Student: The target is a bacterial peptidyl-prolyl cis-trans isomerase.

Target sequence: MGKTAVIKTSRGDITVALEGNLTPKTVSNFIALAHTGFYDGLTFHRREEGFVIQGGDPNGNGSGGSGYTVDAEIVPELRHEAYVIATARLADQVNPTRASSGSQFYITLAAAPFLDGAYTVFGRVIDGTDVVDAILVGDEIVTVEIR

Starting binder: MKLLEEKKYKIKGENNIYDAIIYLYEDVLVFEVFPNKETEYKEGDLLGIIYAKYIKGLSEEERKEFLEKEYKELIKKFAKENGLKEEELIVEEN

Folding the sequences together gives this model.
């Protein structure tokens, strides 16, 4: 079983080490969606300069997902350092278990410790941080390969 | 991280109500906006949107003016990104 994802984008490849042992539900779901081609042709629909890029929404606007949520897997070993991948979710007020979007994810551009304890981090970028920095709104996920 | 200020807002548009929270830390301002909803989570709902602006430290005197300016800019940004007309929004501090 591969523990590495290559997110092939219109700007180049982003290689992510997946934390399958610490966040098995989240990683297994990400791998399943990658294998089915779920991410193929989806975009990065949001970029907050100096903070995050976000994608994985079939609607391309923040409102969509996989049709299900994934249990939160918030572990102290996995912090929001620069260039980690984590799941988006609904706000605490309507989502007290902090369940993750089944498909929407973000990649940090800088350390964001204010998110620690609140969102599931499930991997880190090990190659292609320059590609992450270059992603603009509308850039495409060509495919996600699991290695 | 040390929370210095927390402000809550309600943003009322023509068709939707949103809640918003500003968190001011020493080195970052965080702005969270999410739908004011009574229903359970479901697909199609806007996920909470978090904006972050990294900052230099502010004196106590500078914080009030900074927060007043920045929440307005962040609401304008939120409106633009979500196809809302800023001039039609009513913002109330809670």
């Amino acid at each position: 079983m591969g523990k590495t994802a290559v997110i092939k984008t219109s700007r180049g490849d982003i290689t992510v080490a997946l934390e399958g042992n610490l966040t098995p539900k989240t990683v297994s779901n990400f791998i399943a969606l990658a294998h089915t081609g779920f991410y193929d042709g989806l975009t990065f629909h949001r970029r907050e300069e100096g903070f995050v890029i976000q994608g994985g929404d079939p609607n391309g606007n923040g409102s969509g997902g996989s049709g299900y949520t994934v249990d939160a897997e918030i572990v102290p070993e996995l912090r929001h350092e620069a260039y980690v991948i984590a799941t988006a979710r609904l706000a605490d007020q309507v989502n007290p278990t902090r369940a993750s979007s089944g498909s929407q994810f973000y990649i940090t551009l800088a350390a964001a410790p204010f998110l620690d304890g609140a969102y599931t981090v499930f991997g880190r970028v090990i190659d292609g941080t320059d590609v992450v920095d270059a992603i603009l709104v509308g850039d495409e996920i060509v495919t996600v390969e699991i290695r | 991280m040390k929370l210095l200020e927390e402000k809550k807002y309600k943003i009322k548009g023509e068709n939707n109500i949103y809640d918003a929270i500003i968190y001011l830390y020493e080195d970052v301002l965080v702005f969270e906006v999410f739908p004011n909803k009574e229903t359970e989570y479901k697909e199609g709902d806007l996920l909470g949107i978090i904006y972050a602006k990294y900052i230099k430290g502010l004196s106590e005197e500078e914080r009030k003016e900074f927060l007043e300016k920045e929440y307005k800019e962040l609401i304008k940004k939120f409106a633009k990104e979500n196809g809302l007309k800023e001039e039609e929004l009513i913002v109330e501090e809670n």

Every structure and outcome here is computed, and none is measured in an experiment. What does Val30Ile do to the binder?

Tutor: Predicted affinity is lower. Either side chain rests against the target's Phe114 from a binder strand, but with isoleucine, the binder's Tyr25 loses Phe114 and its Tyr54 loses the target's Phe51. The extra carbon may crowd a snug hydrophobic cluster.

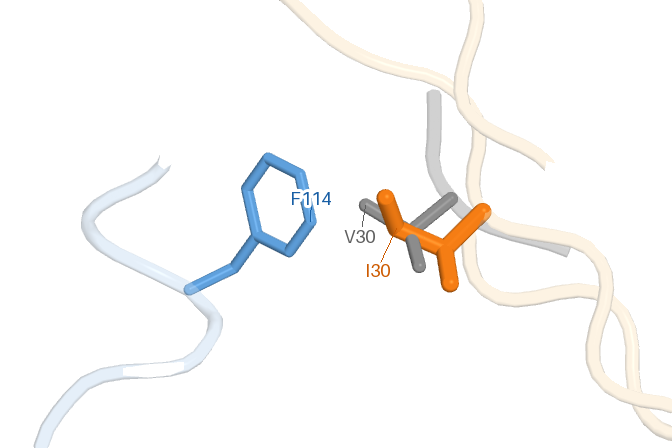
Val30Ile beside the target's Phe114, with the old side chain gray, the new one orange and target residues blue. Here and below, any dashes link polar atoms that lie close in one sampled model; only those that persist from model to model count as bonds in the text.

Student: What about Gly48Ser, in a binder loop?

Tutor: Predicted binding is improved. Glycine makes a backbone-to-backbone hydrogen bond with the target's Arg89. Serine instead lies against the target's Leu90 and hydrogen-bonds to the backbone of Ala91. A small polar side chain seems to suit this loop's exposed backbone, and the swap enters the parent sequence.

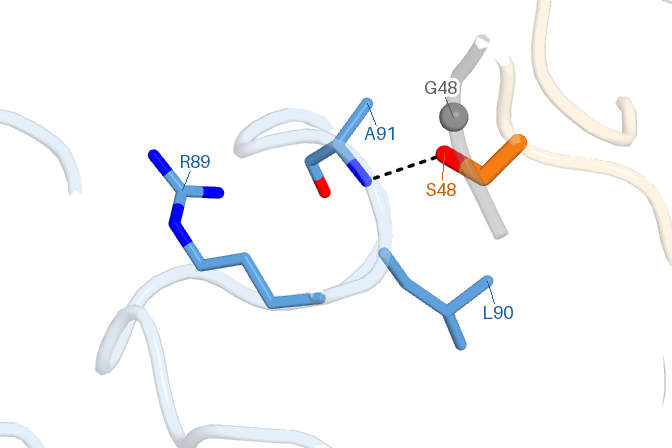
Gly48Ser with the target's Arg89, Leu90 and Ala91.

Student: How does Tyr25Thr compare with that parent?

Tutor: It comes out behind in the prediction. Tyrosine reaches from its strand to the target's Phe114, whereas threonine, probably too short, keeps no lasting contact. The binder's Met1 also leaves the target's Pro113, and its Ser48 trades both new contacts for the earlier Arg89 bond.

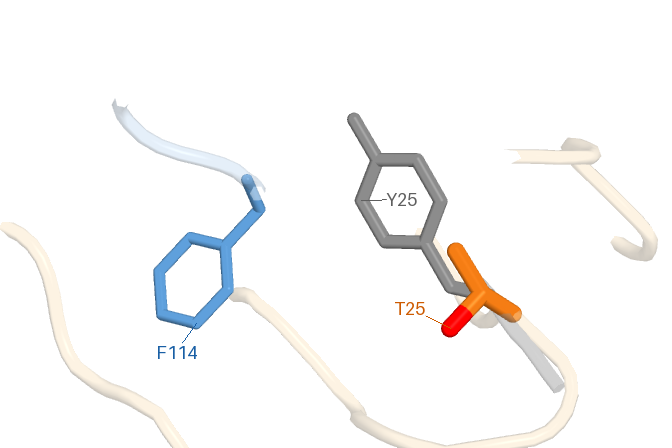
Tyr25Thr and the target's Phe114.

Student: And Lys77Met, on the binder's helix?

Tutor: Predicted affinity is much lower. Lysine forms a salt bridge with the target's Glu48, which methionine only grazes. The two are similar in length, so the missing positive charge is the likely cause. The binder's Tyr54 also slips off the target's Phe51.

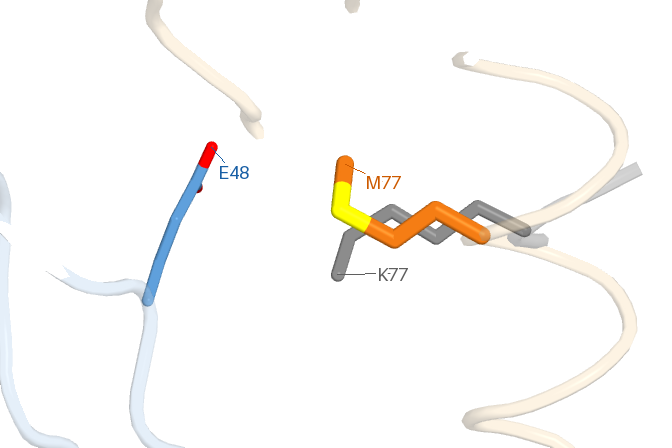
Lys77Met and the target's Glu48.

Student: What happens with Pro35Val?

Tutor: Predicted binding is essentially unchanged. This strand proline only brushes the target's Val94, and valine holds no consistent contact, so there seems little to lose. The parent keeps proline.

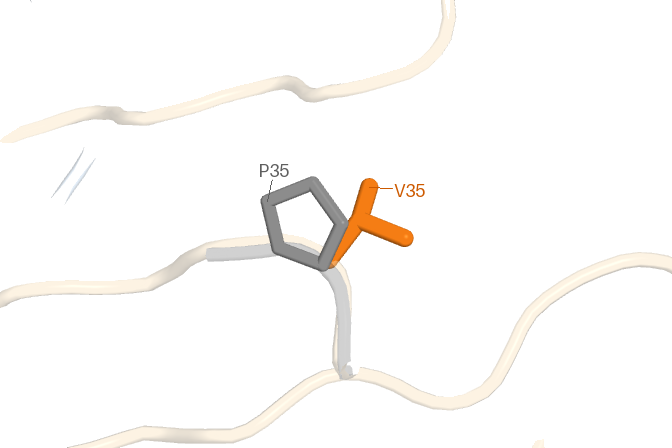
Pro35Val, with no target residue near enough to be drawn.

Student: Next door, what about Phe34Leu?

Tutor: It scores far below the parent in the prediction. The ring lies against the target's Ala91 and Gln93, which leucine hardly reaches. The binder's Pro35 picks up contacts with both, but its Ser48 exchanges Leu90 and Ala91 for a hydrogen bond to the target's Tyr119, and its Ile49 loses the target's Arg46. The broad ring may help seat this region.

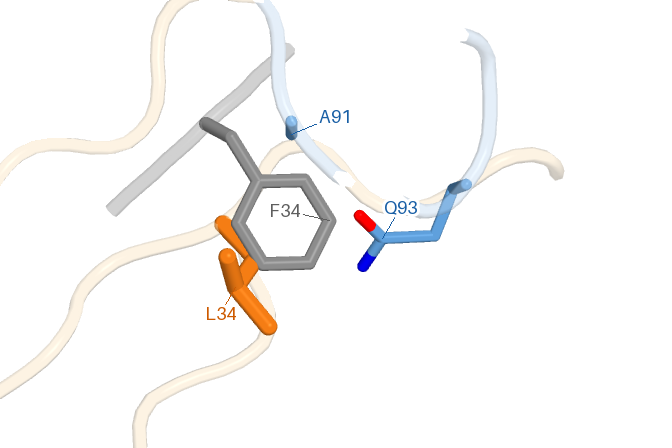
Phe34Leu with the target's Ala91 and Gln93.

Student: Back on the helix, how does Glu81Tyr fare?

Tutor: It is computed to be strongly unfavorable. Glutamate sits near the target's Glu48, so removing a like charge might seem helpful. Yet the tyrosine variant cannot be placed reliably on the target, and the contacts leave the reason open.

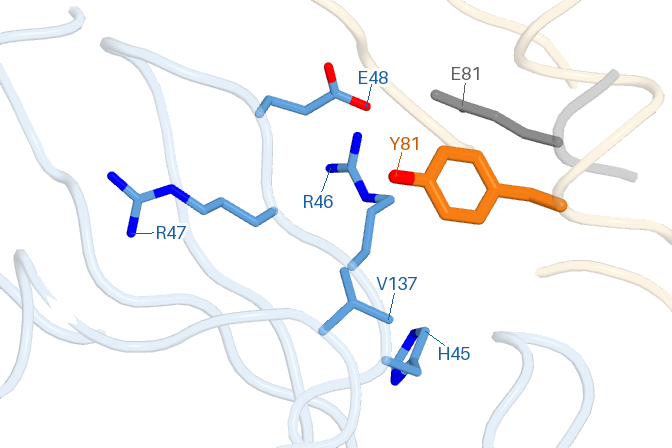
Glu81Tyr with the target's His45, Arg46, Arg47, Glu48 and Val137.

Student: What does the charge reversal Glu32Arg do?

Tutor: Predicted binding is sharply reduced. In the parent, this strand glutamate leans on the target's Ala91. With arginine the modelled arrangement is too uncertain to read, so any blame on charge or size is a guess.

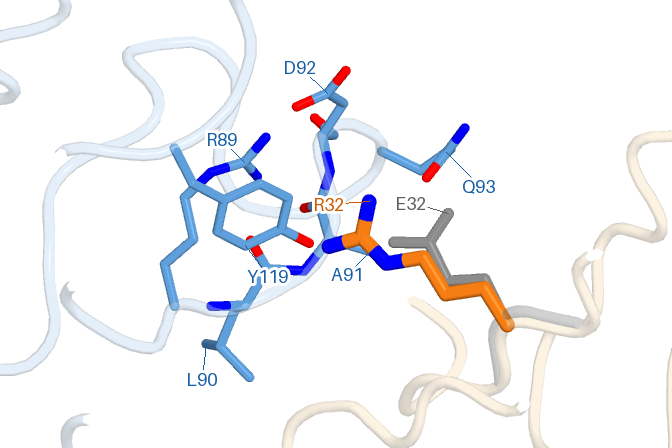
Glu32Arg laid onto the parent's pose, with the target's Arg89, Leu90, Ala91, Asp92, Gln93 and Tyr119.

Student: The next step is Tyr51Phe.

Tutor: Predicted affinity is lower. Both rings press on the target's Glu48 from a binder strand, so the contacts don't explain it. The hydroxyl may simply suit these charged surroundings.

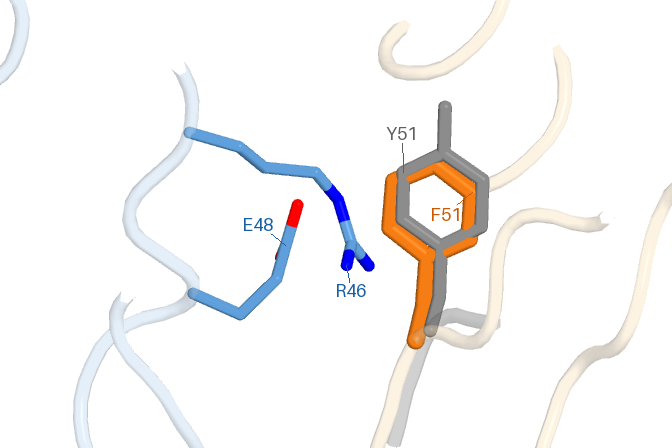
Tyr51Phe with the target's Arg46 and Glu48.

Student: And Ile50Gln, on the same strand?

Tutor: That falls far behind in the prediction. The backbone hydrogen bond to the target's Arg46 survives, but isoleucine's packing against the target's Phe51 and Tyr119 disappears. The binder's Ser48 loses Leu90 and Ala91 too, and its Tyr54 loses Phe51. A polar amide is probably a poor match for those aromatic rings.

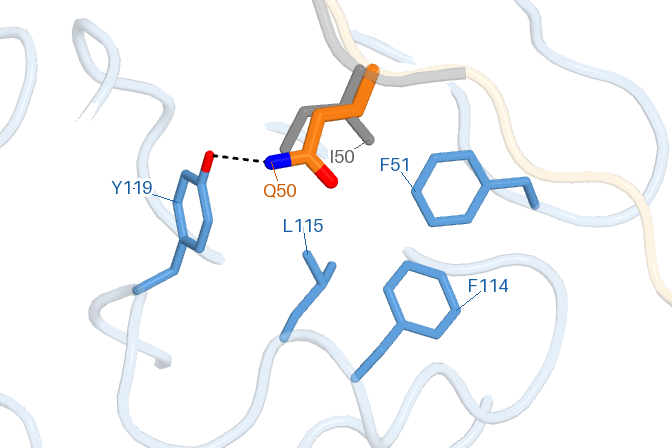
Ile50Gln with the target's Phe51, Phe114, Leu115 and Tyr119.

Student: What about Glu32Met?

Tutor: Predicted binding is greatly reduced. Methionine fails to hold glutamate's contact with the target's Ala91, and the binder's Ser48 leaves Leu90, although its Tyr41 gains the target's Val94. Since both neutral and positive replacements suffer, the carboxylate may matter, though no charged partner is evident.

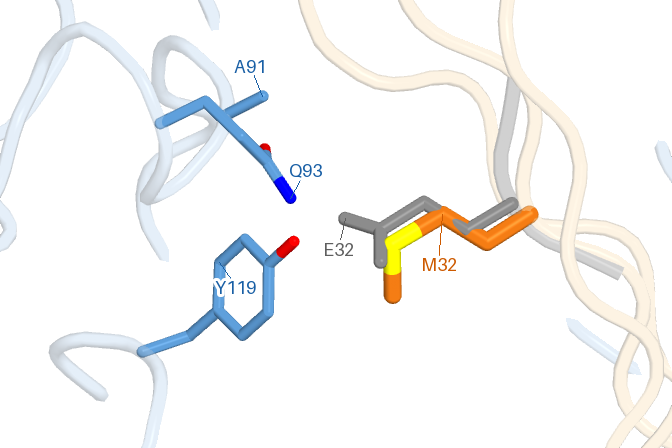
Glu32Met with the target's Ala91, Gln93 and Tyr119.

Student: How does Phe34Asn do?

Tutor: It scores below the parent in the prediction. Asparagine keeps the target's Ala91 but not Gln93, and the binder's Ser48 and Ile49 lose the same contacts as with leucine, again suggesting a role for the ring. New backbone hydrogen bonds, from the binder's Pro35 to Gln93 and its Leu46 to Ala91, may soften the loss.

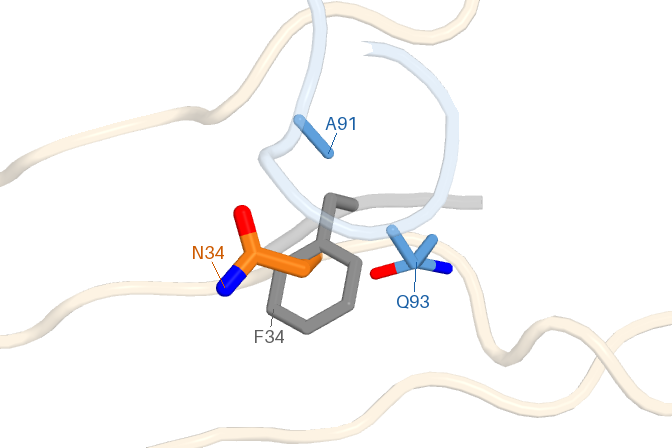
Phe34Asn with the target's Ala91 and Gln93.

Student: What if Val30Ile is made in the present parent, with Ser48?

Tutor: Again, predicted affinity is lower. Isoleucine retains valine's contact with the target's Phe114, while the binder's Tyr25 loses it. Seeing this in both backgrounds supports the idea of crowding.

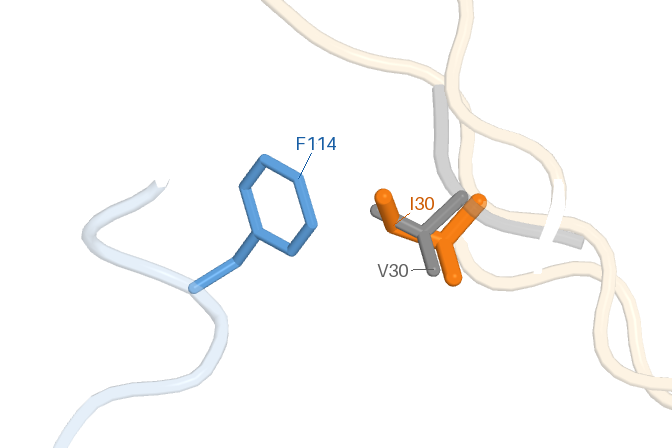
Val30Ile and the target's Phe114.

Student: And Tyr51His?

Tutor: The swap is computed to be highly unfavorable. Histidine still lies against the target's Glu48 and even adds a hydrogen bond to it. However, the binder's Ile49 loses the target's Arg46, and its Tyr54 loses the target's Phe51. Together with the phenylalanine result, this suggests that both tyrosine's size and its hydroxyl count.

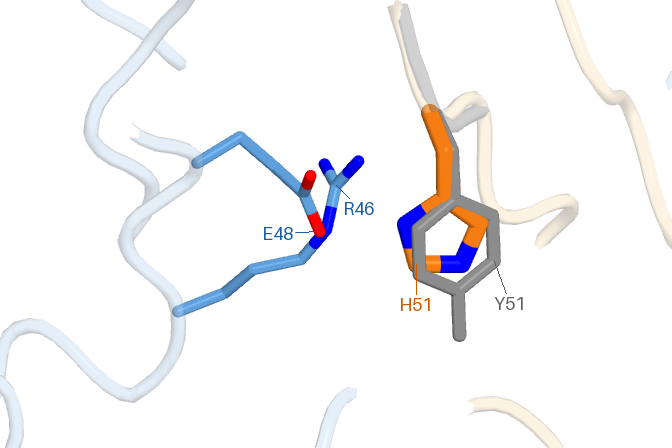
Tyr51His with the target's Arg46 and Glu48.

Student: What does Leu47Val do, in the loop beside the binder's Ser48?

Tutor: Predicted affinity is much higher. In the parent, leucine merely skims the target's Asn61. Valine nestles against the target's Ala88, Arg89 and Gln104 and makes a backbone-to-backbone hydrogen bond with Gly62. The binder's Leu46 gains packing and a backbone bond with the target's Ser63, and its Phe34 reaches the target's Val94. The shorter, branched side chain probably lets the loop settle closer. This swap is kept.

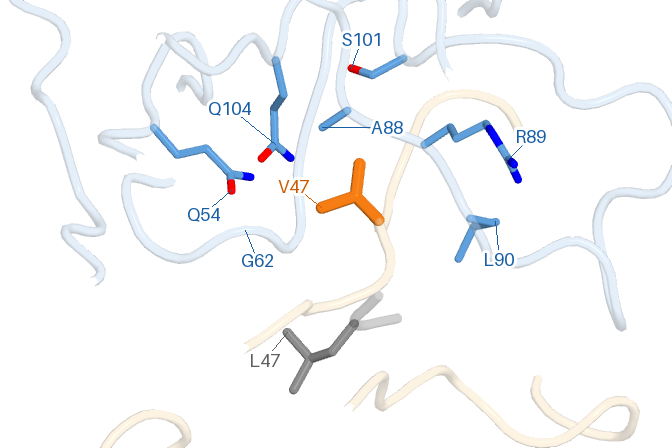
Leu47Val, with the old binder laid onto the new pose, among the target's Gln54, Gly62, Ala88, Arg89, Leu90, Ser101 and Gln104.

Student: Which design is best overall?

Tutor: The one carrying Leu47Val/Gly48Ser, which comes out far ahead of the start in the prediction and has a confidently modelled interface.

Final binder: MKLLEEKKYKIKGENNIYDAIIYLYEDVLVFEVFPNKETEYKEGDLVSIIYAKYIKGLSEEERKEFLEKEYKELIKKFAKENGLKEEELIVEEN

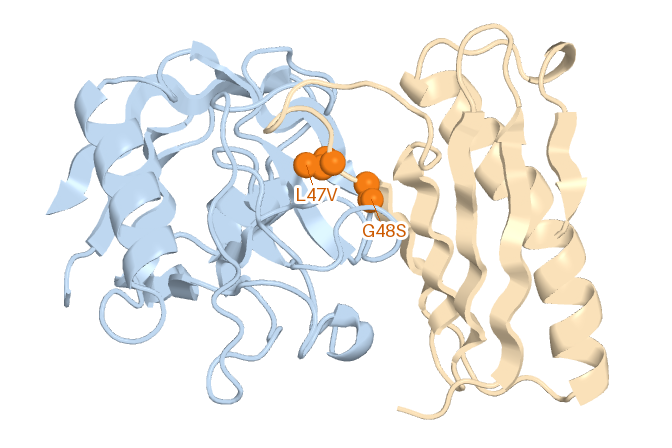
The final complex, with the target pale blue, the binder pale orange and the side chains that differ from the start as orange spheres.

Student: So what does this target want from a binder?

Tutor: The predictions favor compact side chains in the binder's loop: valine at 47 against the target's Ala88, Arg89 and Gln104, and serine at 48 bonding to the backbone of Ala91. They favor hydrophobic cover for the target's aromatic residues, with the binder's Ile50 on Phe51 and Tyr119, and its Tyr25 and Val30 on Phe114. Beside the target's Glu48, they prefer a positive charge at binder position 77 and tyrosine at 51. Near the target's Ala91, they prefer phenylalanine at 34 and glutamate at 32.

They disfavor extra bulk at binder position 30, a polar amide at 50, smaller side chains at 25, 34 or 51, and tyrosine in place of Glu81. A new hydrogen bond is no guarantee of better predicted binding when packing elsewhere is lost.